The target, a pentatricopeptide repeat-containing protein: MEDKRLYCNIVIYSILIDGFCNVGELTIAREIFSGLPAKGLKPNVWTYIIMIKGFCNNGLVDEASELLEKMDVNGCSPNEHTYNTIIHGFLQHRETLKAMKYLKMMVDKGFSANATTAALFIDLLSSNQVDENIQKLLPKFG

The starting binder: MLEEELDRLFERAMRRFPGVDRTYRRVFMYSFSRFYRTFRDYGDDEEFVEVVEWLVEAFVEAYELVERRRRRQ

Predicted complex (target, then binder):
Amino acid sequence: MEDKRLYCNIVIYSILIDGFCNVGELTIAREIFSGLPAKGLKPNVWTYIIMIKGFCNNGLVDEASELLEKMDVNGCSPNEHTYNTIIHGFLQHRETLKAMKYLKMMVDKGFSANATTAALFIDLLSSNQVDENIQKLLPKFG
Amino acid sequence: MLEEELDRLFERAMRRFPGVDRTYRRVFMYSFSRFYRTFRDYGDDEEFVEVVEWLVEAFVEAYELVERRRRRQ
């Protein structure tokens, strides 16, 4: 019974956090997110991805990277989707050096750029905005 | 059951938040719709009502955060 309520509540609050991020109310979303431990709720990987995407979409790319780096300390390992989300955010905000850094980190962990992320890097390679060595880190799509 | 029943449940819940700003009403409406799609097959009717009550509690808390910040601005 308690485990069922904890599971449902983390889904409920994650949905709310996403909703406030989507309307640009990031401060409220952040307050809800930071209040979860006091309710006995542990953010899961999807909760973190929602917040990371919210930070990126509002131009707060440093906050997004800080949150990703704290995931392991909080018992929640970033997955492939986590890295693709934050790299996409960096590229949308012209944070090319950060995007390259996190691409290398992602590949070092055995993860791969998805088609969207790879396409964005290919565009940057074509315009000489990134080091050509990045091409080795991208999956082959033909 | 659908769409009409969902609308009735949402409107009943939103009577708890009279005068809420249009932007935040959209957040609650979107959240309620996603909640329904996530939990519509959750257990029996009694268990579903229980989860709806938890959602309403979460809406109340979110509304209080919104009002607290509005008063500070």

All structures and binding effects here were computed rather than measured, and may be mistaken.

## Mutant 1

The predicted effect of D21R, A58I and F59M on affinity was severely detrimental. In the binder's third helix, Ala58 had rested against target Tyr13 and Phe59 against target Leu16, while Asp21 had no steady partner. The mutant could not be placed reliably on the target, leaving the cause unclear. The starting binder remained the working design.

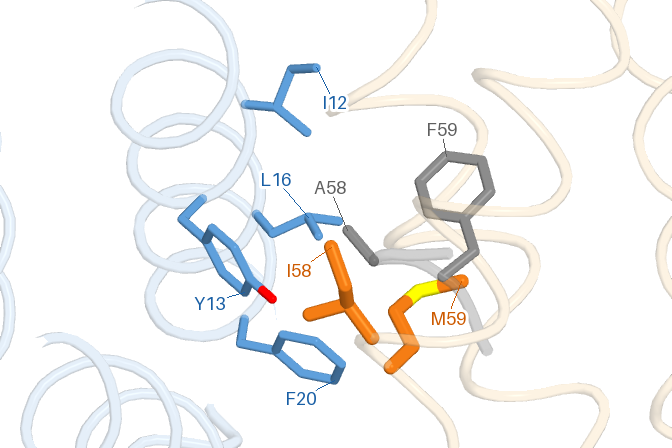
A58I and F59M near target Tyr13 and Leu16, with old side chains gray, new ones orange and target residues blue. These views use one predicted model apiece and draw its polar contacts as dashes; the text follows the consensus of the predictions, so the two can differ.

## Mutant 2

R34Y, Y42L and W54Y pushed predicted binding sharply downward. Binder Arg34 had formed a salt bridge with target Asp18, and Tyr42 and Trp54 had both touched target Cys8. Tyrosine cannot replace arginine's charge, which may have mattered, but no dependable complex emerged to show it. The edits were dropped.

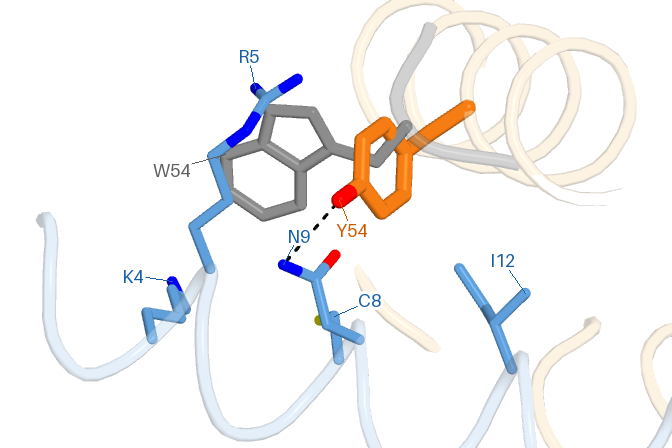
W54Y near target Arg5 and Cys8.

## Mutant 3

Following T23L, S31A and W54D, the binder was expected to bind less tightly, and none was kept. Leu23 reached target Glu25, and Ala31 settled against target Leu16. Asp54 traded tryptophan's packing against target Arg5 and Cys8 for a salt bridge to that arginine. Losses elsewhere may have outweighed these gains: binder Glu57 gave up its own bridge to the arginine, and binder Tyr24 its hydrogen bond to target Glu25.

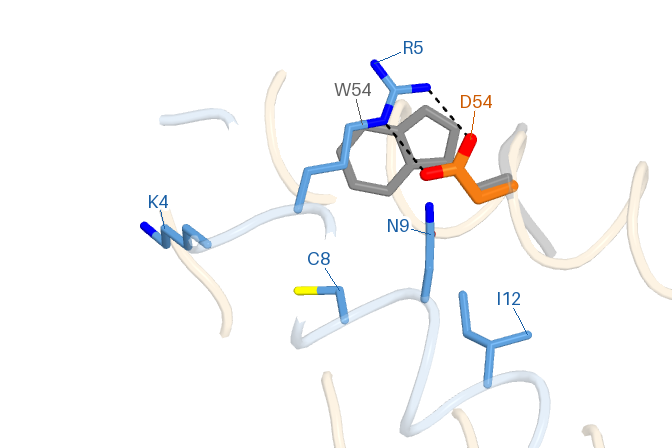
W54D beside target Arg5 and Cys8.

## Mutant 4

The binder bearing F35L, D44T and W54D outperformed the working design in the predictions and replaced it. Leu35 kept target Ile12 and added Ile15, suggesting that leucine suited this aliphatic patch. Thr44 had no steady partner, and Asp54 only grazed target Asn9 and Ile12. W54D had now appeared in both a loss and a gain, a reminder that grouped edits cannot be credited individually.

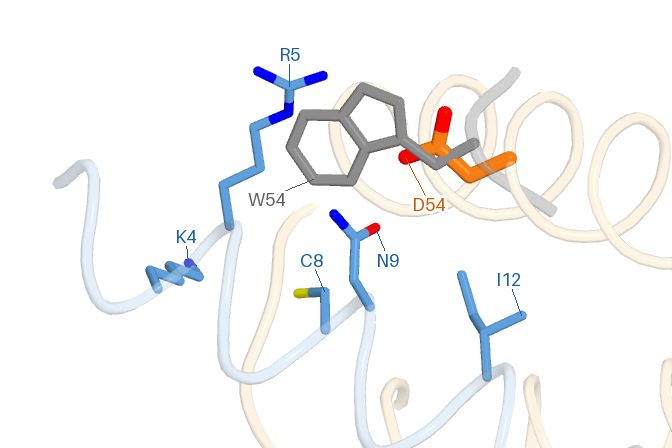
W54D with target Arg5, Cys8, Asn9 and Ile12.

## Mutant 5

The mutant with A13G, D21R and L65K showed a large predicted affinity loss and was discarded. Lys65 still touched target Glu31, and neither Gly13 nor Arg21 engaged the target. However, the binder shifted, and its Glu47 lost a salt bridge to target Lys4. Glycine may have loosened the first helix, though the contacts did not establish a cause.

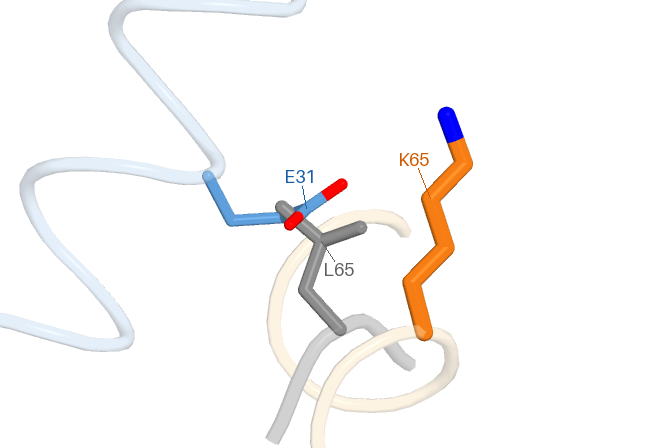
L65K beside target Glu31, with the old binder laid onto the new pose.

## Mutant 6

The computed effect of Y42F, F59L and R68E on affinity was strongly detrimental. Leu59 met target Phe20, but Phe42 lost a light contact with target Lys4. Binder Arg68 had paired with target Glu31, and reversing its charge removed that salt bridge, plausibly contributing to the loss. The working design stood.

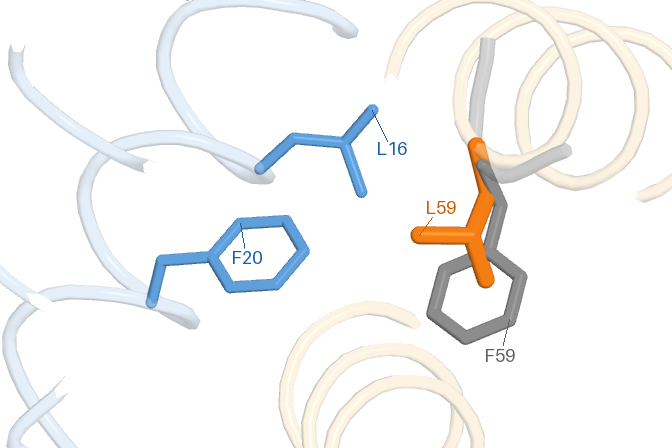
F59L near target Leu16 and Phe20.

## Mutant 7

T23K, F39L and F59M pushed predicted binding upward, and all three entered the working design. Lys23 kept threonine's contact with target Val23 and added a salt bridge to target Glu25. Leu39 held target Cys8 and Val11 while also reaching Tyr7. Met59 lay against target Leu16, which phenylalanine had only brushed, and binder Phe28 regained that same leucine. Charge pairing and closer nonpolar packing may both have helped.

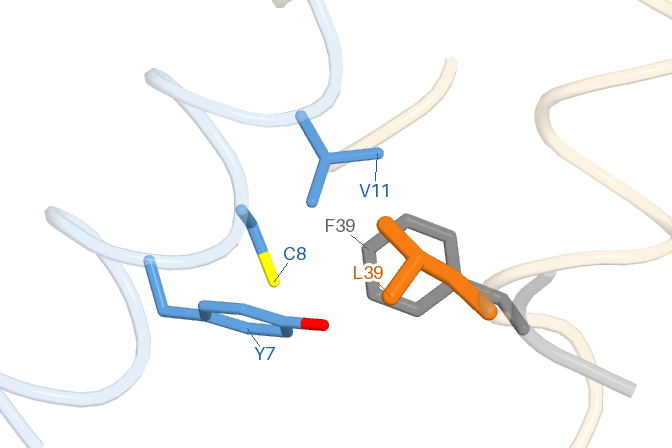
F39L with target Tyr7, Cys8 and Val11.

## Mutant 8

After D21R, Y24D and Y42Q, the binder was predicted to hold the target less tightly. Binder Tyr24 had covered target Phe20 and hydrogen-bonded to target Glu25, whereas the short Asp24 merely grazed the phenylalanine. Gln42 exchanged contacts across target Lys4, Tyr7 and Cys8 for a hydrogen bond to that tyrosine. A new bridge from Arg21 to target Glu25 apparently could not compensate, and the edits were dropped.

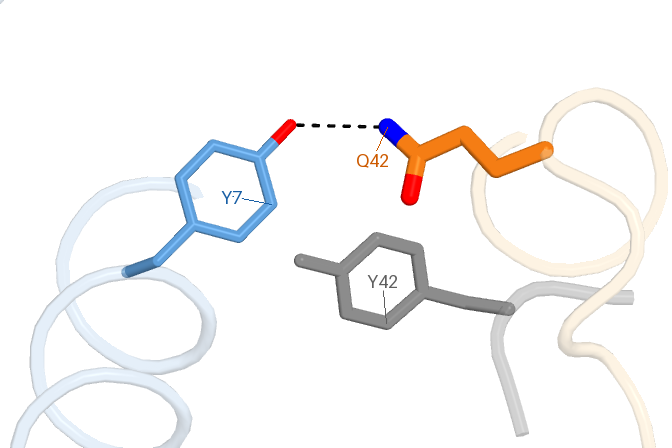
Y42Q beside target Tyr7, with the old binder laid onto the new pose.

## Mutant 9

The binder carrying Y24L, V27N and V51A fell far below the working design in predicted affinity and was set aside. Leu24 kept target Phe20 but could not hydrogen-bond to target Glu25. Polar Asn27 lost target Phe20, and Ala51 lost target Cys8 and scarcely reached Ile12. Thinner packing from both helices was a likely cost.

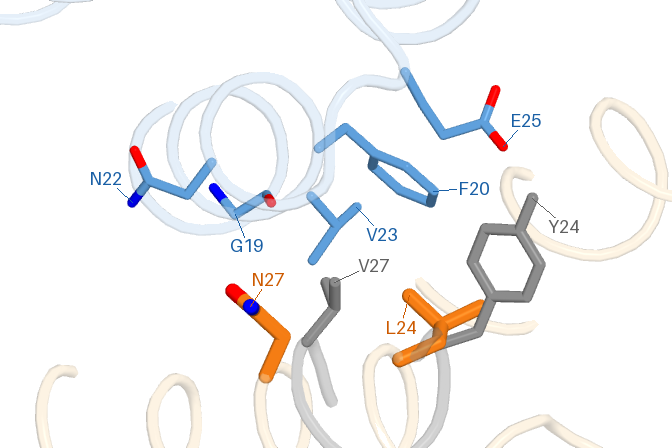
V27N and Y24L near target Gly19, Phe20, Val23 and Glu25.

## Mutant 10

The mutant with K23R, L39I and Y42I gave roughly unchanged predicted affinity. Arg23 preserved the bridge to target Glu25, and Ile39 retained target Cys8 and Val11. Ile42 reproduced tyrosine's contacts, including the backbone hydrogen bond to target Lys4, so an aromatic ring seemed dispensable in this combination. With no gain, the working design stayed.

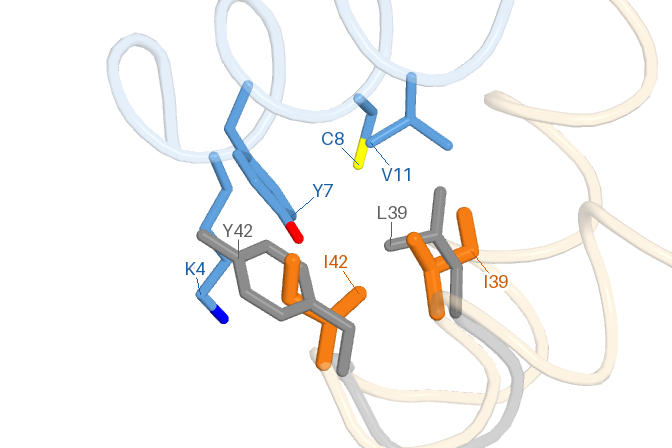
Y42I and L39I with target Lys4, Tyr7, Cys8 and Val11.

## Mutant 11

The expected effect of K23E, M59L and E61I on affinity was very harmful, and they were not kept. No reliable complex was obtained. The edits removed the charges that had paired binder Lys23 with target Glu25 and binder Glu61 with target Lys39, a plausible cause. Isoleucine also could not supply glutamate's hydrogen bond to target Tyr13.

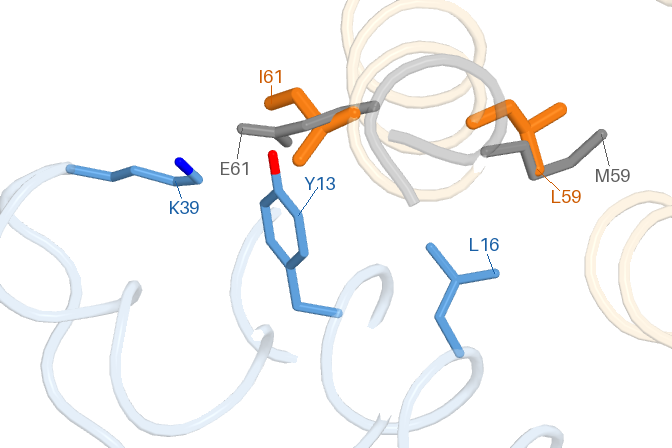
E61I and M59L near target Tyr13, Leu16 and Lys39.

## Mutant 12

Y24R, Y42T and A62F drove modelled binding steeply downward and were rejected. Binder Tyr24 and Ala62 had both sat against target Phe20. A bulky ring in place of alanine may have crowded that spot, but the mutant's placement was too uncertain to tell, and two interface tyrosines had gone as well.

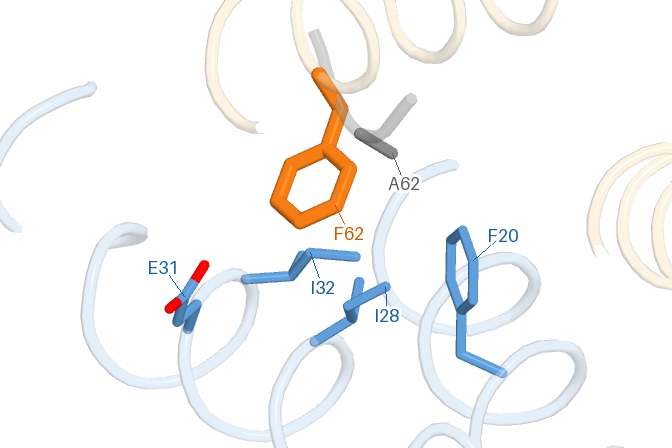
A62F among target Phe20, Ile28, Glu31 and Ile32.

## Mutant 13

Following L35V, Y42V and L65K, the binder was expected to bind far less tightly. Val35 touched target Ile12 and Ile15, but Val42 kept only a glancing contact with target Lys4, and Lys65 left target Ile28 for Glu31. The binder shifted, perhaps because its loop had lost its hold. The working design was unchanged.

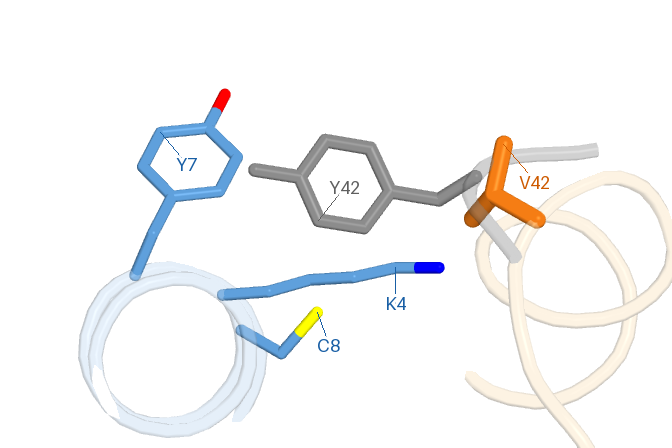
Y42V near target Lys4, Tyr7 and Cys8.

## Mutant 14

The binder bearing K23F, V27R and M59W greatly underperformed the working design in the predictions and was dropped. Binder Val27 had nestled against target Gly19, Phe20 and Val23, a nonpolar patch probably ill suited to a long, charged arginine. Phe23 also lacked the charge to pair with target Glu25. Without a trustworthy complex, both explanations remained tentative.

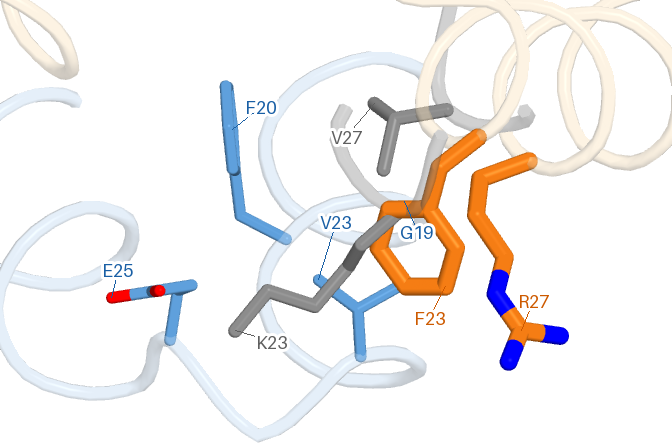
V27R and K23F near target Gly19, Phe20, Val23 and Glu25.

## Mutant 15

The mutant with K23E, L55Y and L65Y suffered a large predicted affinity loss and was not adopted. Glu23 lost the bridge to target Glu25. Tyr55 still met target Ile12 and Leu16, and Tyr65 still met target Ile28, but their bulk may have disturbed the fit: binder Val27 parted from target Phe20, and binder Glu61 lost its hydrogen bond to target Tyr13.

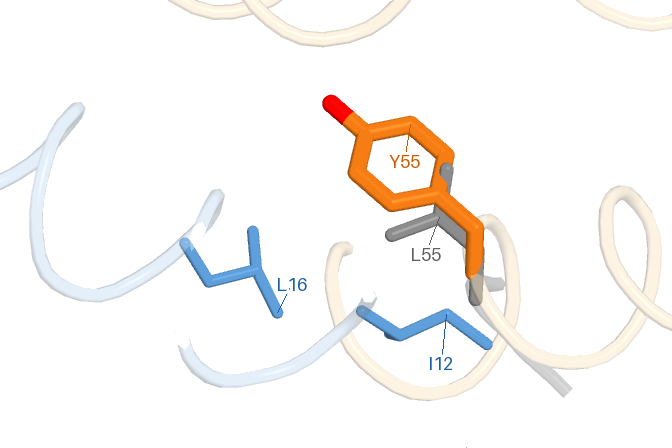
L55Y beside target Ile12 and Leu16.

## Mutant 16

The predicted effect of Y24L, F28V and L35M on affinity was heavily detrimental, so the working design stood. Binder Tyr24 had engaged target Phe20 and Glu25, while binder Phe28 and Leu35 had covered target Leu16 and Ile15, respectively. Removing two aromatic rings may have weakened the second helix's packing, though no credible arrangement emerged to confirm this.

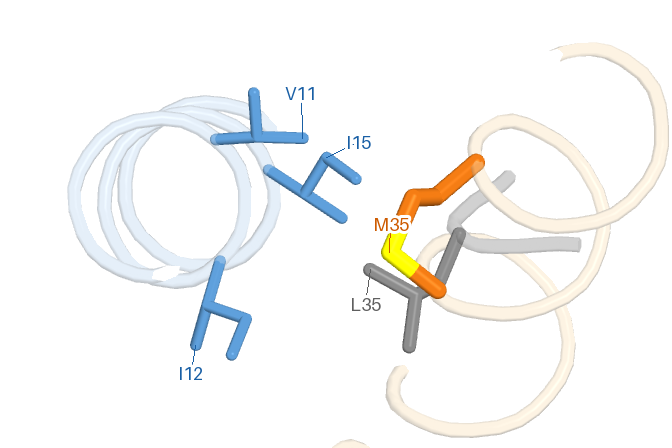
L35M near target Val11, Ile12 and Ile15, with the mutant laid onto the earlier design's pose.

## Mutant 17

K23R, E47D and V66E sent predicted binding far downward and were discarded. Arg23 and Asp47 preserved the bridges to target Glu25 and Lys4. Glu66, however, gave up valine's packing against target Phe20 and Ile28 and brought a negative charge close to target Glu25. That made V66E the likeliest cause, although it was never tested alone.

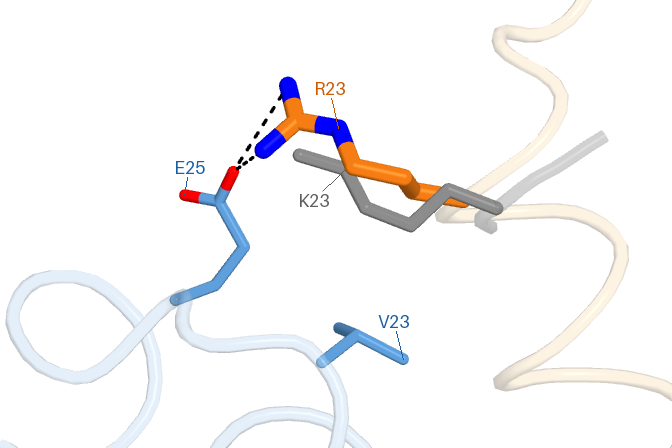
K23R beside target Val23 and Glu25.

## The final design

The best design was mutant 7, which carried T23K, F35L, F39L, D44T, W54D and F59M and was predicted to bind far better than the starting binder.

Its sequence: MLEEELDRLFERAMRRFPGVDRKYRRVFMYSFSRLYRTLRDYGTDEEFVEVVEDLVEAMVEAYELVERRRRRQ

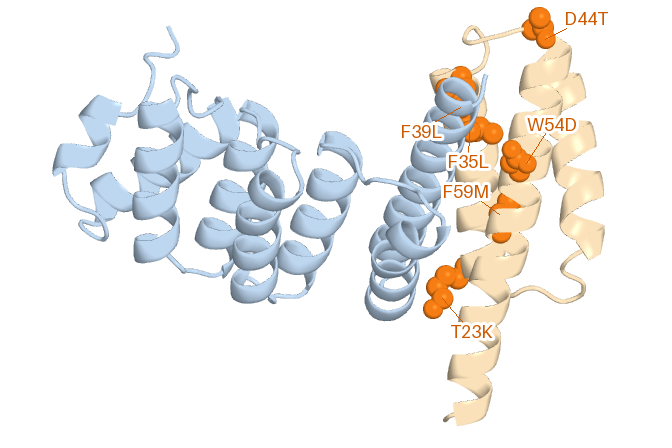
The whole final complex, with the target pale blue, the binder pale orange and side chains that differ from the start as orange spheres.

The predictions favored a binder whose second and third helices covered the target's nonpolar surface, largely with aliphatic side chains. Binder Leu35, Leu39, Val51 and Leu55 lay along the stretch from target Tyr7 to Leu16, with binder Phe28 and Met59 also on that leucine. Small nonpolar residues at binder positions 27, 62 and 66 surrounded target Phe20. Binder Tyr24 offered both a ring for that phenylalanine and a hydrogen bond to target Glu25, and every mutant replacing it fared worse. At loop position 42, tyrosine or isoleucine held target Lys4, Tyr7 and Cys8.

Around this core, the predictions favored complementary charges: lysine or arginine at binder position 23 for target Glu25, and binder Arg34, Glu47 and Glu61 for target Asp18, Lys4 and Lys39, respectively. Because edits always came in groups, these preferences remained inferences. With that caution, the predictions argued against acidic residues near target Glu25, polar or charged residues at binder positions 27 and 66, and extra bulk at binder positions 55, 58 and 62.